# Remodelling an antibody Fv against methionine sulfoxide reductase MsrA

Target, MsrA from Pseudomonadota: MTSWKKYPLALAASVAFMLSAQAESPAKAPTTATAIFAGGCFWCSEADYEKLKGVSEVVSGYIGGTTKNPTYEQISSGDTGHYEAVEVFYDPAVVSYNALVSYFWSHHNYLDGGGQFCDRGSQYAPAIFPQGAEQMAIARKNLAAFQQRVTGKIATKIIPATTFYTAEAYHQDYYKTNPLRYQYYRLSCGRDSRIEALKAKLKPAN

Starting Fv: VH: QITLKESGPTLVKPTQTLTLTCTVSGFSLTEYNVNWIRQPPGKALEWLGVILTADVTFYNAAFMSRLTITKDNSKNQVVLTMNNMDPVDTATYYCARSARSEHNMALLYWGQGTLVTVSS VL: DIQMTQSPSSLSASVGDRVTITCKASQDIQFYLAWYQQKPGKAPKLLIYDAKKRHTGVPDRFSGSGYGTDFTFTISSLQPEDIATYFCQQTLLPPYTFGQGTKLEIK

This is the structural model for those sequences.
Amino acid sequence: MTSWKKYPLALAASVAFMLSAQAESPAKAPTTATAIFAGGCFWCSEADYEKLKGVSEVVSGYIGGTTKNPTYEQISSGDTGHYEAVEVFYDPAVVSYNALVSYFWSHHNYLDGGGQFCDRGSQYAPAIFPQGAEQMAIARKNLAAFQQRVTGKIATKIIPATTFYTAEAYHQDYYKTNPLRYQYYRLSCGRDSRIEALKAKLKPAN
Amino acid sequence: QITLKESGPTLVKPTQTLTLTCTVSGFSLTEYNVNWIRQPPGKALEWLGVILTADVTFYNAAFMSRLTITKDNSKNQVVLTMNNMDPVDTATYYCARSARSEHNMALLYWGQGTLVTVSS
Amino acid sequence: DIQMTQSPSSLSASVGDRVTITCKASQDIQFYLAWYQQKPGKAPKLLIYDAKKRHTGVPDRFSGSGYGTDFTFTISSLQPEDIATYFCQQTLLPPYTFGQGTKLEIK
């Protein structure tokens, strides 16, 4: 009965199922890169970066402080040193890190070091968190070029990335799961109108 | 120190227009929303409306036809105007602000309140 | 509009008793619920926000729980200074409606 020993179809079916699973769940593939930005409320930063072509995922979280595994409540107390931030997963063949930094300038108030819009406190302060020497060099060069277009000193800091702590699941994709409350909050905070006023004051690019 | 204080007339005749002013200190009206709430004597709190940092207003539908909330950011003042007052509108009126705008709409900072009596 | 229904309307209890007040929303409000204490002649005081989070300085005997439509406020061991009316409020979306209140008296 050699047909039973030809049941490598059971092994082939298992392999086909495993190949199917790999095709259906291409999570953080090796071709994606990450970038970290603190632009105030991470609900807003997440929504803004998830619209950008080449971005596959945005994770809301905490970075830059001393408290390990911080909670939202601990961050809200202002004692942890952490920023609300987003970790942006992107395809570098579609969008560059330099382009992500440039996108940041049009999506936060770079003149406000005490918070962002209606959100006051150090956890809402603006910062870029470069990962490694290449991102650091790009961020510094991009900032220097953008400063030439800006009247006043840019308050946004460049801080070497440390451990990024993922925020509570409730915070992820908030604009999708709570669209009415998110729209109300974003309007009440005045974020978009303040950004348009900043854009109107920019000097032309060289 | 964050404070809110309601001021205005304590006696209003039926059909008249009520105007109350909430004067704020210790925060900017460009950064925080201000709510108006009232409480008839011995009764429940009634949320009336809110004015947002972007000068957009939301009203309780039961009062919307006769209620207007405005503000002057430079004067730190929020103004409640309620037309066609009736004796049932007799209440203590409060202005209030949340602790943080982004995530917590619960009202932490309240004015002391002002009793407005509507009678002839 | 989201309606908030509190139970009971009034309550008498002895010092040291566990007190429970319930609040029911007419639709799903997730955890967006606050509890206030109001003493006669005073403005309301925030005790609990986001259903279970105690505001800074609020004694540990005050707690909240619930998610969705059904919420509970508890005083674990009633003290004489807890005589007040207690209100719930939904904080999901305007209009930010209140429950009708629960008047707490001590025997």
């Amino acid at each position: 009965m050699t047909s039973w020993k030809k049941y490598p179809l059971a092994l082939a079916a298992s392999v086909a199922f495993m190949l199917s699973a790999q095709a259906e769940s291409p999570a953080k593939a090796p071709t994606t890169a990450t970038a970290i930005f603190a632009g105030g409320c991470f609900w807003c930063s997440e929504a803004d970066y998830e619209k950008l072509k080449g971005v596959s995922e945005v994770v809301s979280g905490y970075i830059g402080g001393t408290t390990k595994n911080p909670t939202y409540e601990q961050i809200s107390s202002g004692d942890t040193g952490h920023y609300e931030a987003v970790e942006v997963f992107y395809d570098p063949a579609v969008v560059s890190y330099n382009a992500l930094v440039s996108y940041f300038w049009s999506h936060h108030n770079y003149l406000d070091g005490g918070g962002q819009f209606c959100d006051r406190g150090s956890q809402y302060a603006p910062a870029i968190f470069p990962q490694g020497a290449e991102q650091m060099a790009i961020a510094r060069k991009n900032l220097a070029a953008f400063q030439q277009r800006v009247t006043g000193k840019i308050a946004t800091k460049i801080i070497p990335a440390t451990t990024f702590y993922t925020a509570e699941a409730y915070h992820q994709d908030y604009y999708k799961t709570n669209p009415l409350r998110y729209q109300y909050y974003r309007l009440s905070c005045g974020r978009d109108s303040r950004i348009e006023a900043l854009k109107a004051k920019l000097k032309p690019a060289n | 120190q964050i404070t809110l204080k309601e001021s205005g007339p304590t006696l209003v005749k039926p059909t008249q227009t009520l105007t109350l002013t909430c004067t704020v200190s210790g925060f900017s009206l460009t950064e925080y929303n201000v709510n108006w709430i009232r409480q008839p004597p011995g009764k429940a709190l009634e949320w009336l409306g809110v004015i947002l940092t972007a000068d957009v207003t939301f009203y309780n539908a039961a009062f919307m036809s006769r209620l207007t909330i405005t503000k002057d950011n430079s004067k730190n003042q929020v103004v409640l105007t309620m037309n066609n007052m009736d004796p049932v509108d007799t209440a203590t009126y409060y202005c209030a602000r949340s602790a943080r705008s982004e995530h917590n709409m619960a009202l932490l900072y309240w004015g002391q309140g002002t009793l407005v009596t509507v009678s002839s | 509009d989201i309606q908030m229904t509190q139970s009971p309307s009034s309550l008498s209890a002895s010092v040291g008793d566990r007190v429970t007040i319930t609040c029911k929303a007419s639709q799903d409000i997730q955890f967006y619920l606050a509890w206030y204490q109001q003493k006669p002649g005073k403005a309301p005081k925030l005790l609990i926000y986001d259903a279970k989070k105690r505001h800074t300085g609020v004694p540990d005997r005050f707690s909240g729980s619930g998610y969705g439509t059904d919420f509970t406020f508890t005083i674990s061991s009633l003290q004489p200074e807890d005589i007040a009316t207690y209100f719930c409020q939904q904080t999901l979306l305007p209009p930010y409606t209140f429950g009708q209140g629960t008047k707490l008296e001590i025997k």

The site comprised a helical stretch bearing Leu180, Arg181, Tyr184, Tyr185 and Ser188, flanked by Tyr170, Tyr174 and Asn178 on the VL side and the Cys118–Arg120 loop on the VH side. Numbering is sequential along each chain, and residues without a VH or VL label are MsrA's.

All structures and binding outcomes were predicted by computer, not measured. Each step mutated the best design so far, the template.

## VH p.Glu31Arg + p.Ala54Val + p.Ser101Gly + VL p.Phe31Tyr

VH Glu31 formed a salt bridge with Arg120, VH Ala54 grazed Leu187 and Ser188, VH Ser101 lay against Cys118, and VL Phe31 against Tyr170. The combination was predicted to reduce affinity and was dropped. No reliable pose emerged. Repulsion between the new arginine and Arg120 was one possible cause.

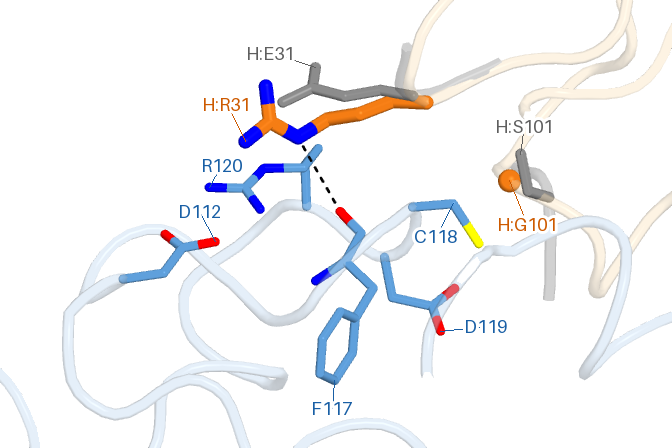
VH p.Glu31Arg + p.Ser101Gly near Cys118 and Arg120, with old side chains gray, new ones orange and target residues blue. Here and below, any dashes link polar atoms that lie close in one sampled model; some don't hold up in repeat predictions, and the text doesn't count them.

## VL p.Gln30Ala

VL Gln30, in CDR-L1, hydrogen-bonded to Asn178. The variant's computed affinity was far lower than the template's. It could not be placed with confidence, but alanine cannot make that side-chain bond, which suggested a lost polar anchor.

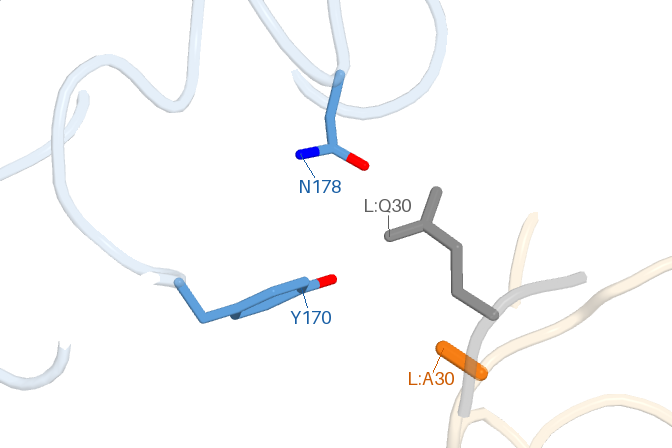
VL p.Gln30Ala beside Tyr170 and Asn178.

## VL p.Tyr32Leu

VL Tyr32 hydrogen-bonded to Tyr170 and Tyr174 and rested against Tyr170 and Arg181. In this mutant, predicted binding was greatly diminished. The pose was again uncertain; leucine presumably replaced neither the hydroxyl nor the flat ring.

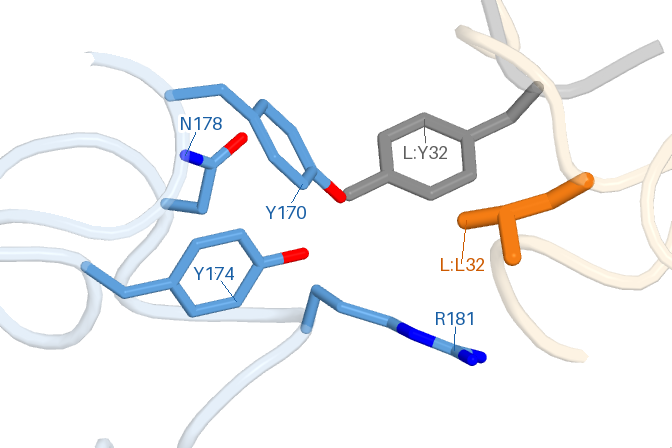
VL p.Tyr32Leu among Tyr170, Tyr174 and Arg181.

## VH p.Glu102Gly + p.Met105Phe

In CDR-H3, VH Glu102 bonded to Tyr124 and, through its backbone, Asp119; it touched Tyr185 but sat near the like-charged Glu84. VH Met105 lay on Tyr184. The pair tightened the modelled grip and entered the template.

The glycine made only glancing contact, while the phenylalanine spanned Arg181, Tyr184 and Tyr185. VH His103 traded packing against Tyr72 for Tyr124. Relief of repulsion, broader aromatic packing or both could have explained the gain.

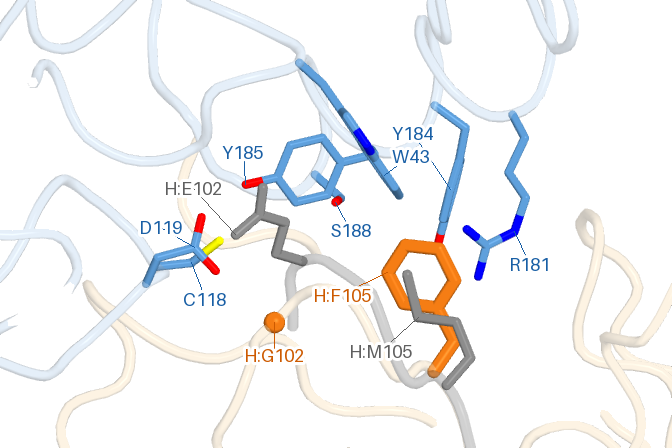
VH p.Glu102Gly + p.Met105Phe with Asp119, Arg181, Tyr184 and Tyr185.

## VL p.Leu92Tyr + p.Tyr96Phe

In CDR-L3, VL Leu92 held Arg181 by packing and a backbone hydrogen bond, and VL Tyr96 leaned on Tyr184. Bearing both mutations, the Fv was expected to bind more strongly, and it became the template.

Those contacts survived, VL Tyr92 added a bond to Asn178, and VL Gln30 gained one to Tyr174. This richer network apparently outweighed losing the VH Glu31 salt bridge and the bond from VH Thr53 to Ser188, though neither mutation was tested alone.

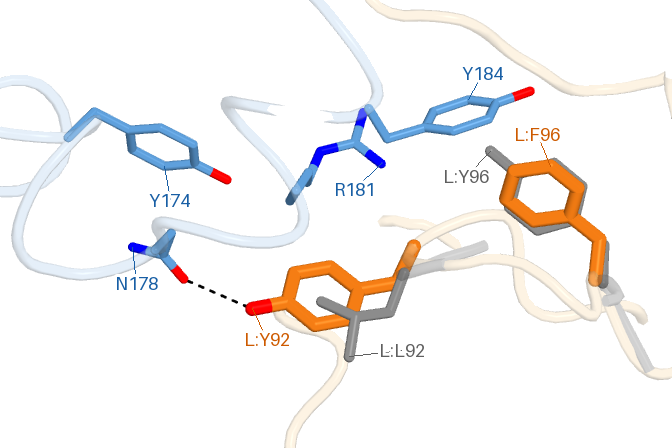
VL p.Leu92Tyr + p.Tyr96Phe with Asn178, Arg181 and Tyr184.

## VH p.Arg100Ile + p.His103Ile + VL p.Tyr92Trp + p.Phe96Leu

VH Arg100 brushed Cys118, VH His103 packed against Trp43 and Tyr185, VL Tyr92 engaged Asn178 and Arg181, and VL Phe96 met Tyr184. Under these mutations predicted affinity went down, so the template stood.

Both isoleucines preserved the old contacts. However, VL Trp92 lacked the Asn178 bond, VL Leu96 scarcely reached Tyr184, and VL Gln30 lost its bonds to Tyr174 and Asn178, making VL the likelier source of trouble.

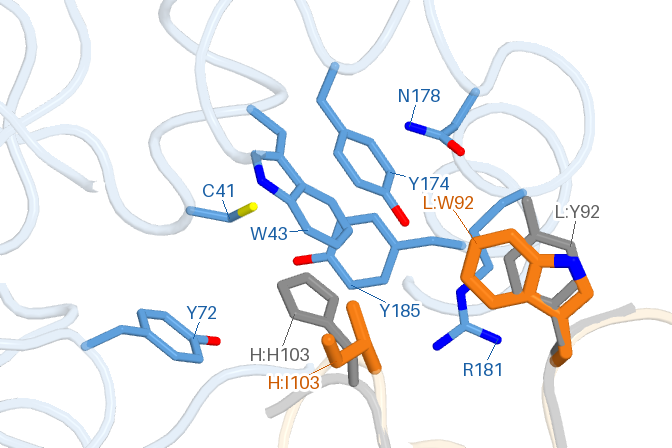
VH p.His103Ile + VL p.Tyr92Trp with Trp43, Asn178, Arg181 and Tyr185.

## VH p.Arg100Gln

VH Arg100 only skimmed Cys118. The change was computed to be roughly affinity-neutral and was not kept. The glutamine found no stable partner, and minor contacts shifted elsewhere, so the positive charge seemed dispensable.

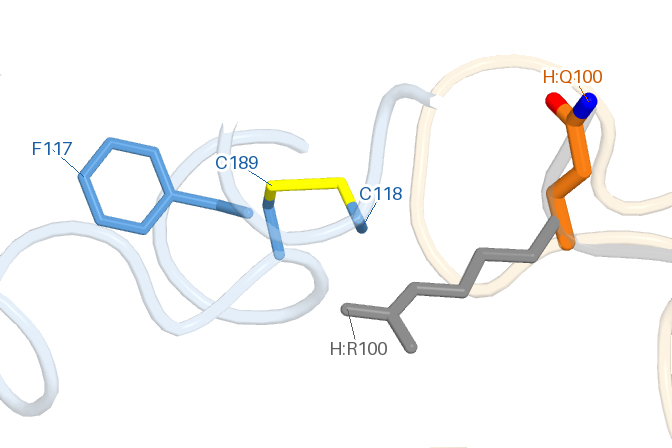
VH p.Arg100Gln near Phe117 and Cys118.

## VH p.Leu52His + p.Arg100Lys + VL p.Leu93Tyr + p.Phe96Val

VH Leu52, in CDR-H2, covered Tyr184, Leu187 and Ser188, while VH Arg100 grazed Cys118. VL Leu93 sat on Leu180 and Arg181, and VL Phe96 on Tyr184. The variant's predicted affinity was lower than the template's.

The pose shifted. VH His52 hydrogen-bonded to Tyr184 and Ser188, VL Tyr93 reached Tyr184, and the lysine stayed peripheral. But VL Val96 lost steady contact, and VH Phe105 left Arg181 and Tyr185. The new bonds probably did not repay the lost aromatic packing.

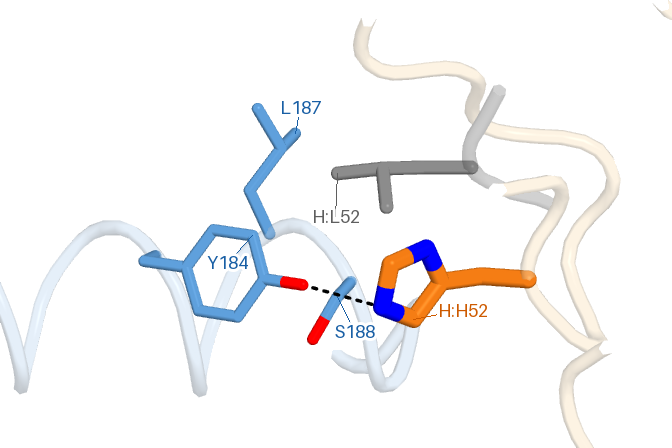
VH p.Leu52His with Tyr184, Leu187 and Ser188.

## VL p.Gln30Phe + p.Tyr32Ile + p.Thr91His + p.Pro94Ser

VL Gln30 bonded to Tyr170, Tyr174 and Asn178, and VL Tyr32 bonded to Tyr170 while touching Arg181. The VL Thr91 backbone held Arg181, and VL Pro94 abutted Tyr184. Modelled binding was diminished in this mutant, which was discarded.

The phenylalanine and isoleucine still packed but made no hydrogen bonds, the histidine kept the backbone bond, and the serine disengaged. Despite new VH contacts, stripping polar groups from CDR-L1 again looked costly, as perhaps was losing the proline.

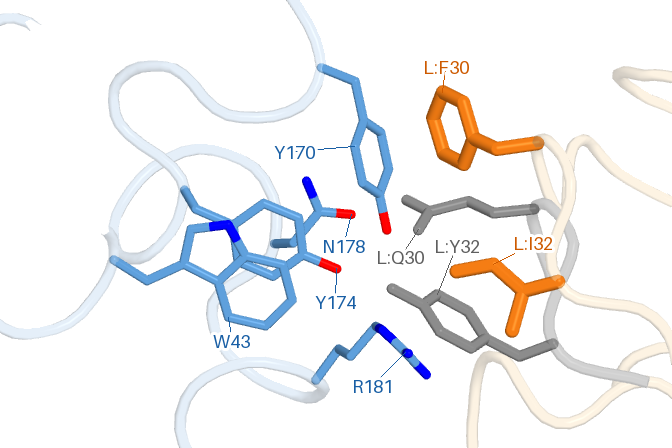
VL p.Gln30Phe + p.Tyr32Ile with Tyr170, Tyr174, Asn178 and Arg181.

## VH p.Leu108Asp + VL p.Tyr92Asp

VH Leu108, in CDR-H3, had no lasting target contact; VL Tyr92 linked Asn178 and Arg181. The two mutations loosened the predicted grip and were left behind.

VL Asp92 formed a salt bridge with Arg181 but gave up the ring's packing and the Asn178 bond, plausibly a poor exchange. VH Asp108 stayed off the interface, although an indirect effect remained possible.

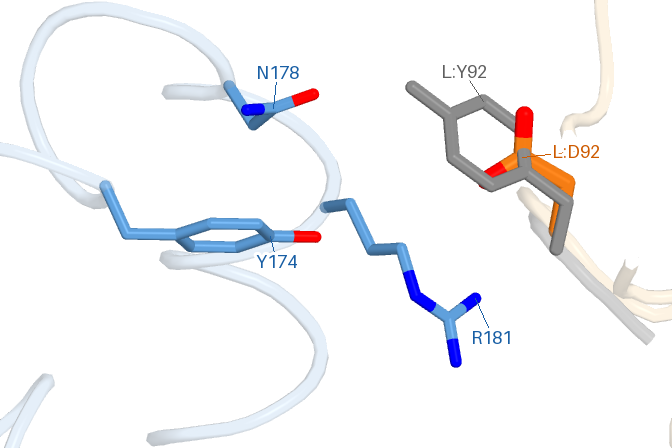
VL p.Tyr92Asp with Tyr174, Asn178 and Arg181.

## VL p.Leu93Ile

VL Leu93 nestled against Leu180 and Arg181. Bearing isoleucine, the Fv was predicted to bind more strongly and became the template. The partners were unchanged, but VH Val50 now met Tyr184. The β-branched side chain may have subtly reseated the loop; the local contacts did not explain the gain.

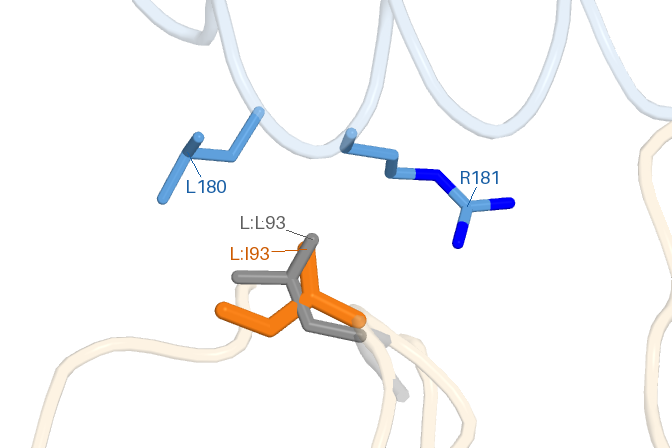
VL p.Leu93Ile beside Leu180 and Arg181.

## VH p.Ser101Lys + p.Phe105Ser

VH Ser101 touched Cys118 and bonded to its backbone, while VH Phe105 covered Arg181, Tyr184 and Tyr185. Under this pair, computed affinity went down sharply. Both replacements made only faint contact, and VH Val50 left Tyr184. Removing the ring probably left a gap, though the lysine may have shared the blame.

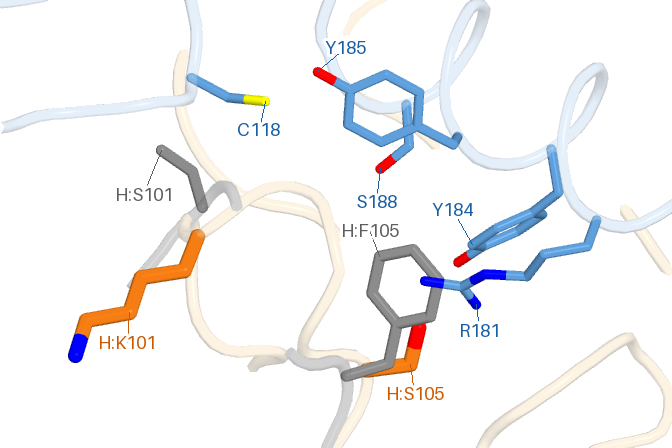
VH p.Ser101Lys + p.Phe105Ser with Cys118, Arg181, Tyr184 and Tyr185.

## VH p.Asp55Gly + p.Val56Ile + p.Arg100Gln + p.His103Gly

In CDR-H2, VH Asp55 and VH Val56 had no steady partners. VH Arg100 brushed Arg120, and VH His103 lay against Cys41, Trp43 and Tyr185, its backbone bonded to Arg181. The set was predicted to enhance affinity and was carried forward.

VH Gly55 stayed clear and VH Ile56 grazed Leu187. VH Gln100 packed against Cys118, and VH Gly103 kept just the backbone bond. VH Ser101 switched its bond from Cys118 to Arg120, the VH Gly102 backbone bonded to Asp119, and VH Phe105 reached Ser188. A more flexible CDR-H3 may have settled better, but no single mutation could be credited.

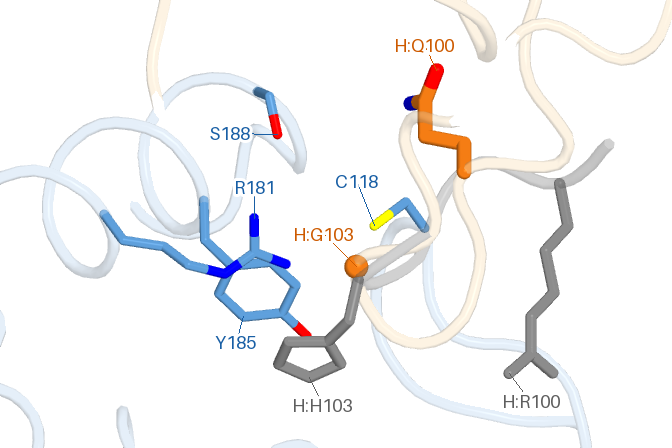
VH p.Arg100Gln + p.His103Gly with Cys118, Arg181 and Tyr185, the old binder superposed on the new pose.

## VH p.Thr53Asp + p.Phe58Trp + p.Tyr59Phe + p.Phe105Tyr

VH Thr53 skimmed Ser188 and Gly190, VH Phe58 met Tyr184, VH Tyr59 had no stable contact, and VH Phe105 spanned Arg181, Tyr184, Tyr185 and Ser188. The variant's expected affinity was lower than the template's.

VH Asp53 gained a salt bridge to Arg194, VH Trp58 spread onto Gln183 and Leu187, and VH Phe59 stayed clear. VH Tyr105 bonded to Ser188 but left Tyr185, and CDR-H3 lost its bonds to Asp119 and Arg120. The added hydroxyl may have displaced that loop, although it was not tested separately.

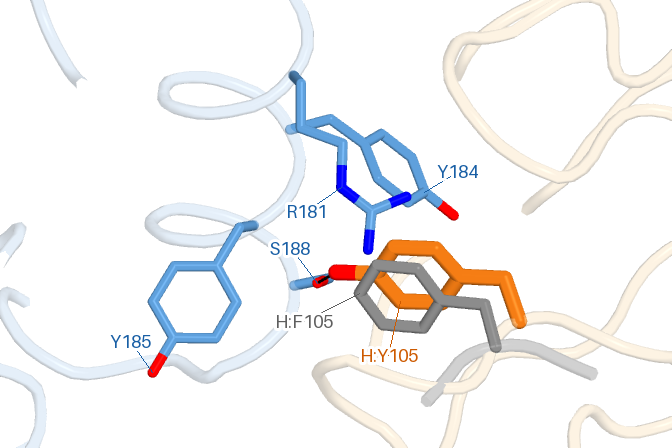
VH p.Phe105Tyr with Arg181, Tyr184, Tyr185 and Ser188.

## The resulting Fv and what MsrA favored

The best design carried VH p.Asp55Gly + p.Val56Ile + p.Arg100Gln + p.Glu102Gly + p.His103Gly + p.Met105Phe and VL p.Leu92Tyr + p.Leu93Ile + p.Tyr96Phe. Its interface was confidently modelled, and its predicted binding far exceeded the starting Fv's.

Final Fv: VH: QITLKESGPTLVKPTQTLTLTCTVSGFSLTEYNVNWIRQPPGKALEWLGVILTAGITFYNAAFMSRLTITKDNSKNQVVLTMNNMDPVDTATYYCARSAQSGGNFALLYWGQGTLVTVSS VL: DIQMTQSPSSLSASVGDRVTITCKASQDIQFYLAWYQQKPGKAPKLLIYDAKKRHTGVPDRFSGSGYGTDFTFTISSLQPEDIATYFCQQTYIPPFTFGQGTKLEIK

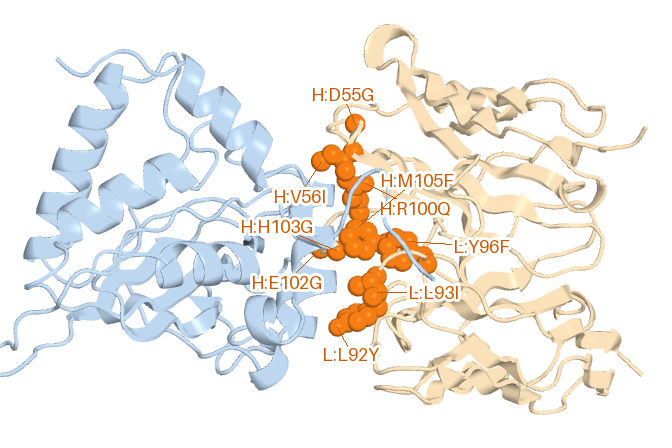
The final complex, with MsrA pale blue, the Fv pale orange and side chains differing from the start as orange spheres.

The predictions favored nonpolar packing around Tyr184, supplied by VH Leu52, VH Phe58, VH Phe105, VL Pro94 and VL Phe96. Around Arg181 they favored tyrosines at VL 32 and VL 92, isoleucine at VL 93, and backbone bonds from both CDR3 loops. Tyr174 and Asn178 called for hydrogen-bonding partners, chiefly VL Gln30 and VL Tyr92, while the Cys118–Arg120 loop suited a small, uncharged Ser-Gly-Gly at VH 101–103.

They most clearly disfavored trimming VL Gln30 or making VL Tyr32 aliphatic. Combined mutations also argued against shrinking the rings at VH 105 and VL 96, placing an acid near Glu84, and trading central packing for new salt bridges or hydrogen bonds.